The starting design is a 68-residue minibinder that lays a sheet of β-strands against the oligosaccharide biosynthesis protein Alg14 from Sphingomonadaceae.

Target sequence: MRVLLVASAGGHWIELHRLRAAFVGADCQFVSTSKGMTPPLGDREVLEIADTARDSAWAMAPTLLGLLRVFRAFDPDLVVSTGAAPGALALMIAKMFGARTIWIDSIANSETLSLSGRLVKPFADLRITQWHHLADENPSLRYLGQIL

Starting binder sequence: MARVRIEYEGKPPFYVDVEPNGGAYVEKNGFVYIIFVRKEDGKVYYLSITFDKDMNISDKIYEAEVIQ

Computed backbone of the complex, before any changes:
């Protein structure tokens, strides 16, 4: 199975890295918004995509184009993301390419699901929260305990 | 180590040994199993996310058997 793993730099990337053991034996392509990242798993280099500005929807265009190039080259069966906006965009693109999608919302979002996590609802085959009460309030979310 | 018993309707069960707070990836009988393992309140749990041959997704939470 080809698995695309996408996260913004920083905390979202750290969270994605922590999940790597669940993908040992898959064909993994990791994607980050930082340069020069060491791949958490496998032989493929981490691909860099442009980060997005929070204040401008137009600033998403370089990120979109970078992701489209990655999708065309790798052709994933499954897309997994821990956040944030670049990860949400990856899940949206995944549905156009016929891939399955998993969203794992950050541990930081204890009060409510992240904005990106809410926006990906129609594009995520599975949405996982790190907080039991969020899943209790919303049956479309799954809680496994804090896996991040 | 925790022992995870994986079963999906119509398939024989099998076992995977994983570290607590670890994970596993298994391809067996045309199915794919992605396993996240978590220790909580002195017990070990895991989420098995399963893809069938048609890529239909399902998930189930189990309490794992502790080995040792």
């Amino acid at each position: 199975m080809r698995v695309l793993l996408v996260a913004s730099a920083g905390g979202h990337w750290i969270e994605l890295h922590r999940l790597r053991a669940a993908f040992v034996g898959a064909d993994c392509q990791f994607v980050s918004t930082s340069k020069g990242m060491t791949p958490p798993l496998g032989d493929r280099e981490v691909l860099e995509i442009a980060d997005t500005a929070r204040d401008s929807a137009w600033a998403m265009a370089p990120t979109l184009l970078g992701l489209l190039r990655v999708f065309r080259a790798f052709d994933p069966d499954l897309v997994v993301s821990t956040g944030a906006a670049p990860g949400a965009l990856a899940l949206m693109i995944a549905k156009m390419f016929g891939a399955r999608t998993i969203w794992i919302d950050s541990i930081a979002n204890s009060e409510t699901l992240s904005l990106s996590g809410r926006l990906v609802k129609p594009f995520a085959d599975l949405r996982i929260t790190q907080w039991h009460h969020l899943a209790d309030e919303n049956p479309s979310l799954r809680y496994l305990g804090q896996i991040l | 180590m925790a022992r995870v018993r994986i079963e999906y309707e119509g398939k024989p069960p099998f076992y995977v040994d994983v570290e607590p707070n670890g994970g596993a990836y298994v391809e067996k009988n045309g199915f794919v199993y992605i396993i996240f393992v978590r220790k909580e309140d002195g017990k070990v749990y895991y989420l098995s996310i399963t893809f069938d041959k048609d890529m239909n997704i399902s998930d189930k939470i189990y309490e794992a058997e502790v080995i040792q």

The binder's Tyr25, Ile34 and Phe36 gather around a target helix ending at Phe23, while its Ile49, Phe51 and Ile57 cover the target's strand residues Leu78, Arg100, Ile102 and Leu126. Binder Glu27 hydrogen-bonds to the backbone of target Met1, and binder Asp59 forms a salt bridge with target Arg142.

All structures and effects described here come from computational prediction, not measurement. Each mutant is compared with the baseline, the best design so far.

## Mutant 1: F36Q/I57R

F36Q/I57R is expected to reduce affinity sharply. In the baseline, Phe36 sits among target Leu19, Ala22, Phe23, Leu144 and Ile147, and Ile57 meets target Ile102 and Asp125. The mutant has no reliable placement. Both replacements bring polar groups to largely nonpolar surfaces, so either could be responsible.

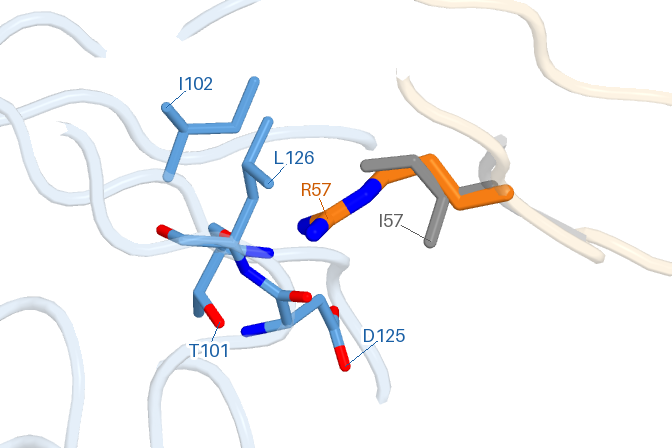
I57R overlaid on the baseline pose, with the old side chain gray, the new one orange, and target Ile102, Asp125 and Leu126 blue. Throughout, dashed lines are the polar contacts of just the one model drawn; only those that persist from model to model count as bonds in the text.

## Mutant 2: A24Y/F51K

A large drop in affinity is expected from A24Y/F51K. Ala24 only grazes the target helix, but Phe51 rests against target Met1, Leu78 and Arg100. No convincing binding mode emerges. Lysine may be unwelcome beside the positively charged arginine, though the bulky tyrosine could also contribute.

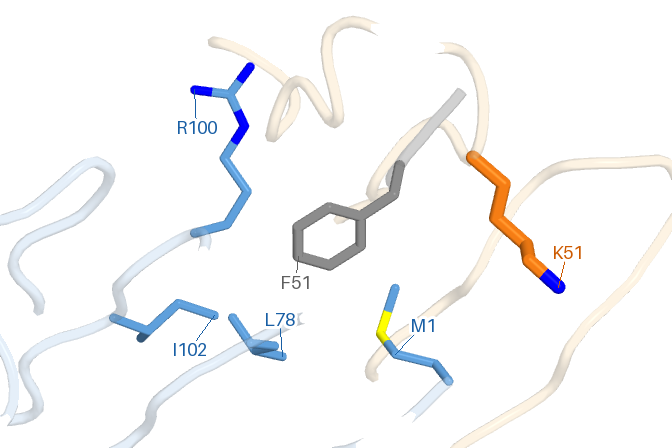
F51K overlaid on the baseline pose, near target Met1, Leu78 and Arg100.

## Mutant 3: Y15F/G23A

Y15F/G23A is expected to enhance affinity, and both replacements enter the baseline. Gly23 hardly reaches target Ala21 and Ala22, whereas alanine's methyl group settles against both. Binder Asn56 also gains a hydrogen bond to target Arg100, although Ile34 and Phe36 give up some helix contact. Position 15 has no lasting target contact, so filling a small gap at 23 is the likelier explanation, but it is not tested alone.

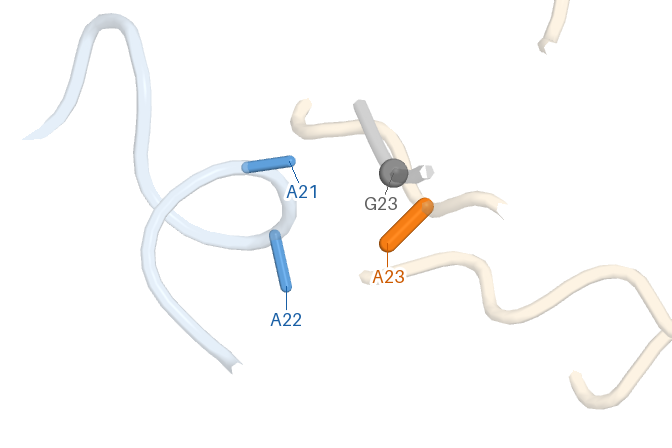
G23A beside target Ala21 and Ala22.

## Mutant 4: A23V/Y25R

With A23V/Y25R, affinity is expected to fall steeply. Valine keeps alanine's partners. Tyr25, however, lies along target Met1 and Phe23 through Ala26, and arginine lets go of Met1, Val24 and Gly25 while picking up Ala22. Binder Glu27 also loses its hydrogen bond. A flat ring may cover this loop better than a flexible, charged chain.

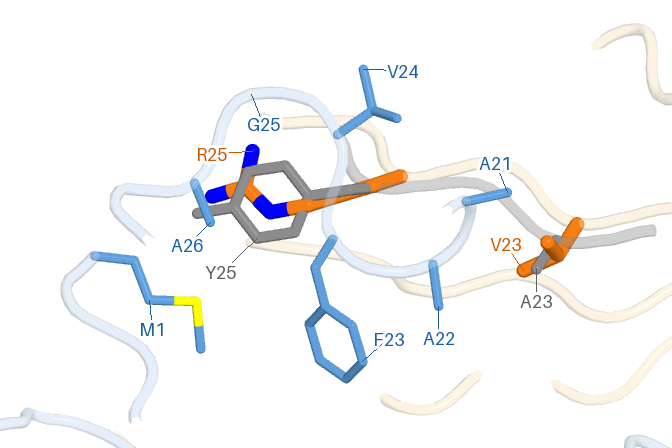
A23V/Y25R with target Met1 and Ala21 through Ala26.

## Mutant 5: L47I/K60D

The pair L47I/K60D is expected to reduce affinity greatly. Leu47 touches target Leu144, and Lys60 has no stable partner on the target. The mutant cannot be placed with confidence, leaving the cause open. Isoleucine's branching may alter the fit, or aspartate, a poor strand former, may unsettle the sheet.

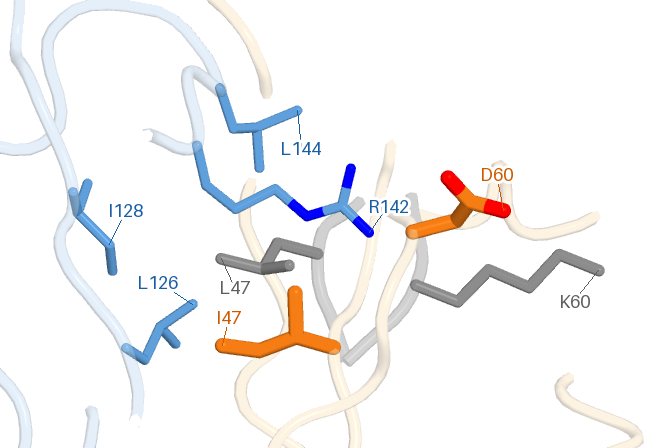
L47I/K60D overlaid on the baseline pose, near target Ile128, Arg142 and Leu144.

## Mutant 6: R38N/D59Y

Much weaker binding is expected for R38N/D59Y. Arg38 only brushes target Gln146 in this baseline, while Asp59 contacts target Leu126 and pairs with Arg142. The mutant's position is uncertain, but neutral tyrosine cannot keep that salt bridge, a plausible part of the loss.

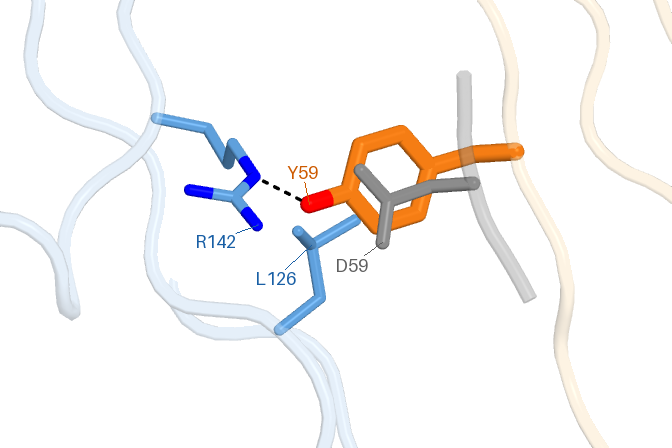
D59Y with target Leu126 and Arg142.

## Mutant 7: P20E/I57M

P20E/I57M is expected to enhance affinity and becomes the baseline. Met57 retains isoleucine's contacts with target Ile102, Asp125 and Leu126 and extends to Arg100, suggesting that a longer, flexible nonpolar chain suits this surface. Binder Arg38 also gains a hydrogen bond to the backbone of target Ile147. Loop position 20 has no persistent target contact, though it could help indirectly.

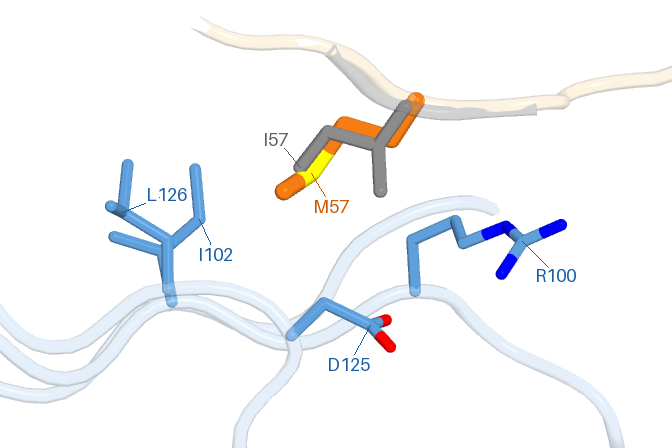
I57M among target Arg100, Ile102, Asp125 and Leu126.

## Mutant 8: Y25S/R38F

Y25S/R38F is expected to reduce affinity substantially. Serine hydrogen-bonds to the target backbone at Ala22 and Val24 but gives up the ring's broad packing. Phe38 lies against target Tyr143 through Gly145, losing arginine's hydrogen bonds to the target backbone at Gln146 and Ile147. The new contacts apparently do not repay the lost ones.

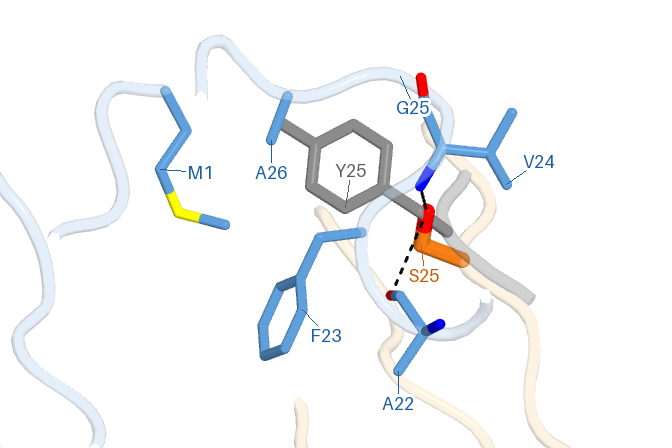
Y25S beside target Ala22 through Ala26.

## Mutant 9: Y46V/T50V

Enhanced affinity is expected from Y46V/T50V, so both replacements are carried forward. Direct contacts do not explain the gain: before and after, position 46 only skims target Leu144 and position 50 has no steady partner. Valine favors β-strands and may stabilize the sheet. Nearby, binder Leu47 shifts from target Arg142 to Ile128.

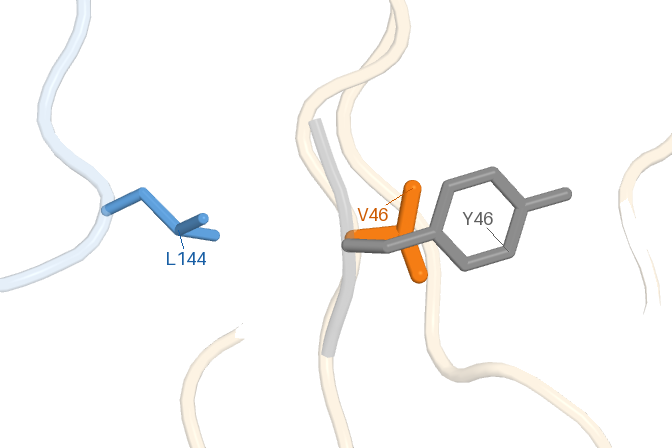
Y46V near target Leu144.

## Mutant 10: A23Y/R38E

For A23Y/R38E, the expectation is a large reduction in affinity. Tyr23 adds contacts with target Arg18, Leu19 and Ile147, but binder Phe36 loses target Ala22. Glu38 reverses the charge and hydrogen-bonds to the backbone of target Gly145 instead of Gln146. Crowding at the helix or the charge reversal may outweigh the extra contact.

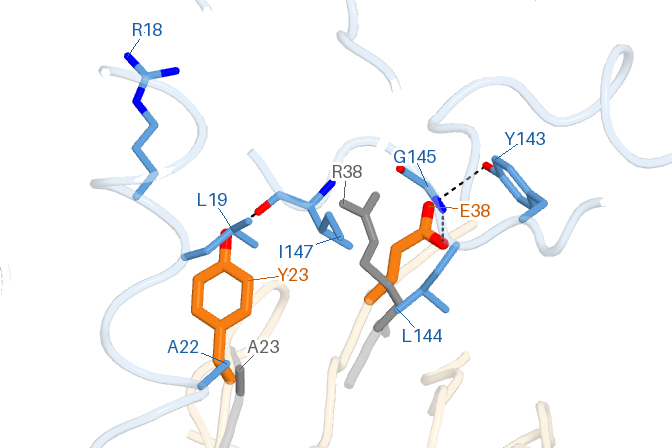
A23Y/R38E with target Arg18, Leu19, Ala22, Gly145 and Ile147.

## Mutant 11: Y25R/I61L

Y25R/I61L is expected to reduce affinity. Arg25 keeps target Phe23 and Ala26 but again misses Val24 and Gly25, while position 61 trades target Arg142 for Leu144. The recurring loss of loop coverage argues for tyrosine, although arginine is never tested alone.

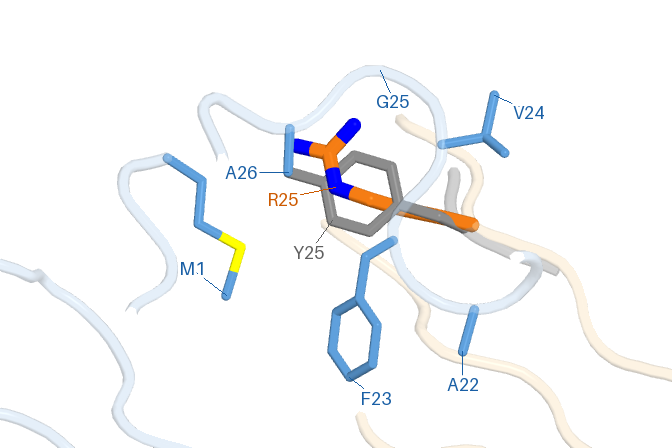
Y25R along target Phe23 through Ala26.

## Mutant 12: F36Q/M55W

Affinity is expected to drop heavily with F36Q/M55W. Gln36 keeps target Ile147 but loses Leu19 and Ala22. Trp55 preserves the backbone hydrogen bond to target Arg100, yet lacks methionine's packing against Met1, Asp77 and Arg100. A larger side chain need not bury more surface, perhaps because a rigid ring adapts less readily.

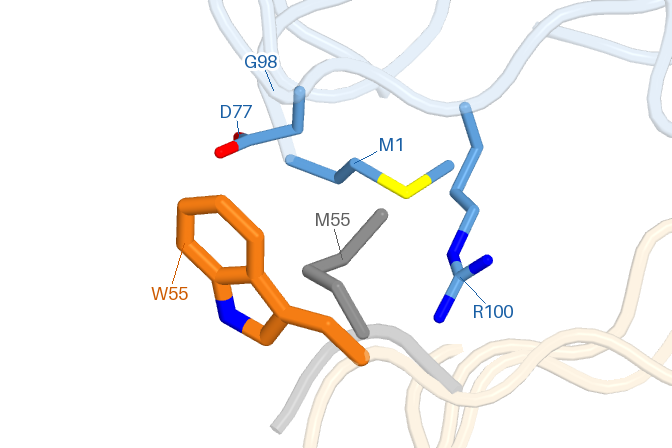
M55W near target Met1, Asp77 and Arg100.

## Mutant 13: A24V/R38Y

Reduced affinity is expected with A24V/R38Y. Position 24 stays at the fringe of the target helix. Tyr38 rests on target Tyr143 through Gly145 but lacks arginine's hydrogen bond to the Gln146 backbone. That loss may matter, even though binder Glu40 gains a hydrogen bond to target His132.

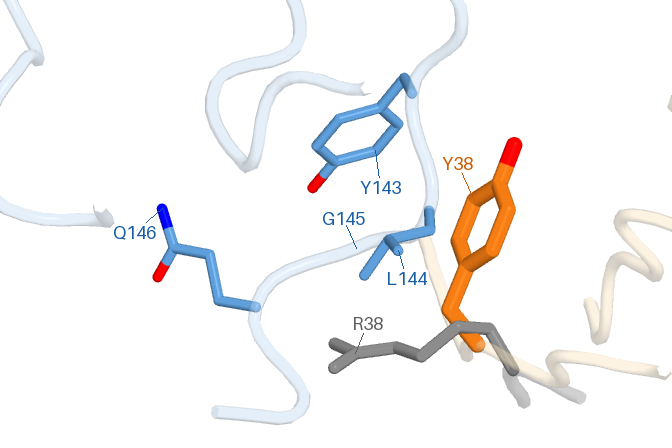
R38Y beside target Tyr143 through Gln146.

## Mutant 14: A23F/F36I

A23F/F36I is expected to leave affinity about the same, and the baseline stands. Ile36 withdraws from target Leu19 and Ala22, keeping Ile147 and adding Leu144. Meanwhile the binder's new Phe23 covers target Leu19, Ala21 and Ala22. The larger residue may compensate for its smaller neighbor, so bulk at 23 is not always harmful.

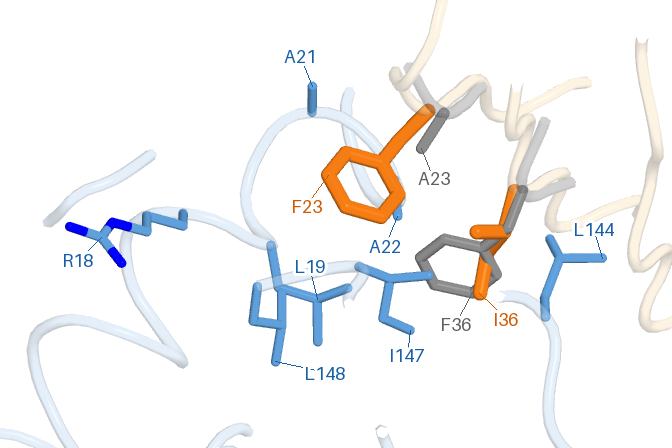
A23F/F36I with target Leu19, Ala21, Ala22, Leu144 and Ile147.

## Mutant 15: E27D/N56S

E27D/N56S is expected to reduce affinity severely. Glu27 hydrogen-bonds to the backbone of target Met1, while Asn56 makes only glancing contact with target Arg100. Aspartate keeps the charge but may be too short to reach. Without a dependable pose for the mutant, this remains a guess.

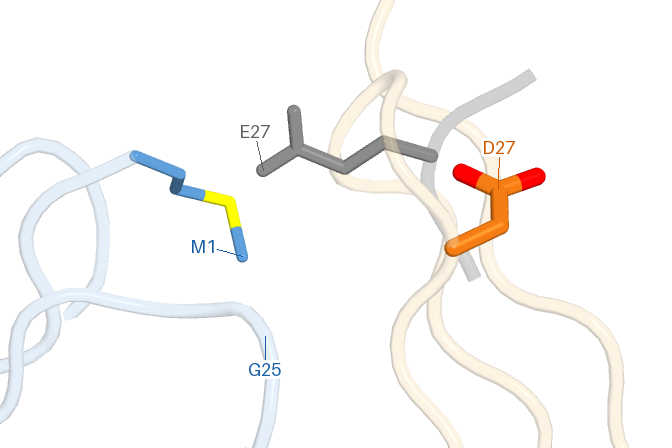
E27D near target Met1 and Gly25.

## Mutant 16: A23I/I49V

A steep loss of affinity is expected from A23I/I49V. Ile23 keeps target Ala22 but loses Ala21, and binder Phe36 comes away from target Leu19 and Ala22. Val49, one carbon shorter than isoleucine, scarcely reaches target Ile102 and Leu126. Packing thus appears to suffer at both the helix and the strands.

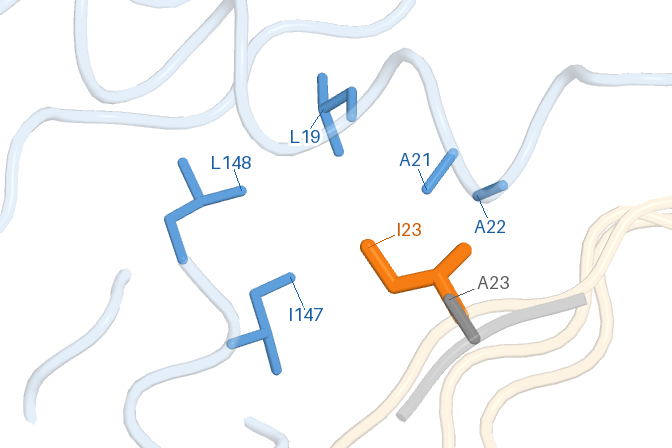
A23I beside target Leu19, Ala21 and Ala22.

## Mutant 17: A23L/F51N

Together, A23L/F51N are expected to reduce affinity greatly. No trustworthy pose results. Leucine may crowd the spot where alanine meets target Ala21 and Ala22, while small, polar asparagine is unlikely to replace the ring's packing against target Met1, Leu78 and Arg100.

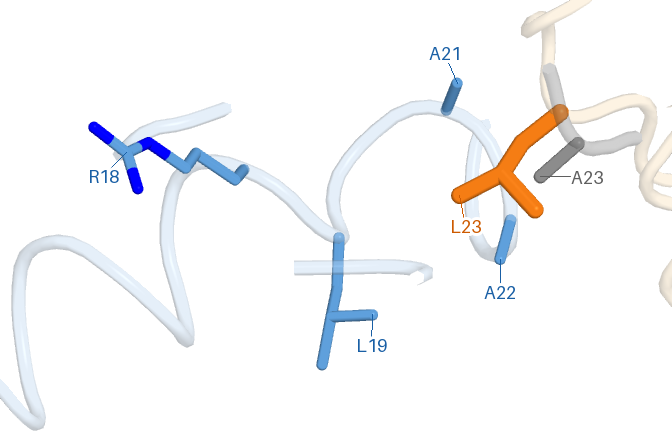
A23L overlaid on the baseline pose, near target Leu19, Ala21 and Ala22.

## Mutant 18: A24E/F36K

A24E/F36K is expected to reduce affinity sharply. Glu24, like alanine, hardly engages the target. Lys36 reaches target Leu144 and Ile147 but leaves Leu19 and Ala22. Ile36 makes the same contacts in mutant 14, so the difference may lie in the added charges or in having no ring at 23 to cover the helix.

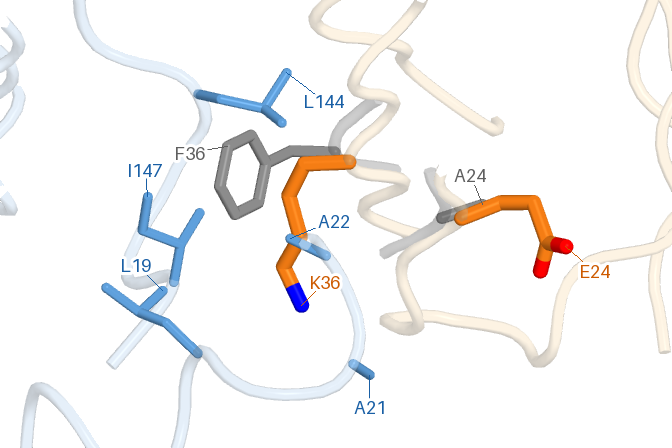
A24E/F36K with target Leu19, Ala21, Ala22, Leu144 and Ile147.

## The resulting design

The best design is mutant 9, which carries Y15F/P20E/G23A/Y46V/T50V/I57M. Its interface is modelled with confidence, and its predicted affinity is far above that of the start.

Final binder sequence: MARVRIEYEGKPPFFVDVEENGAAYVEKNGFVYIIFVRKEDGKVYVLSIVFDKDMNMSDKIYEAEVIQ

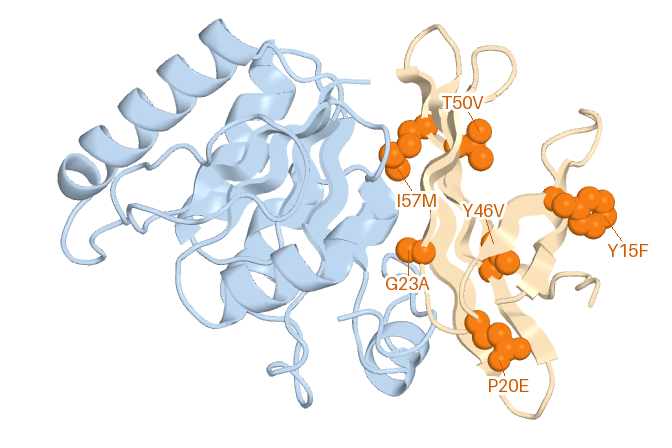
The final complex, with the target pale blue, the binder pale orange, and side chains that differ from the start as orange spheres.

## What this target wants

The predictions favor a broad nonpolar face, though paired replacements make each position's role an inference. Against the target's helix and adjoining loop, they favor binder Tyr25 and a small Ala23 beside a large Phe36, with Phe23 and Ile36 a comparable pairing. Over the target's strands, they favor binder Leu47, Ile49 and Phe51 with flexible methionines at 55 and 57, possibly supported by valines at 46 and 50.

Around this face, the favored polar residues are binder Glu27 and Arg38, reaching the target backbone at Met1 and Gln146, and binder Asp59, pairing with target Arg142. The predictions discourage polar or charged replacements at 25, 36 and 51, shorter chains at 27 and 49, tryptophan at 55, replacing Arg38 or Asp59, and enlarging Ala23 while Phe36 remains beside it.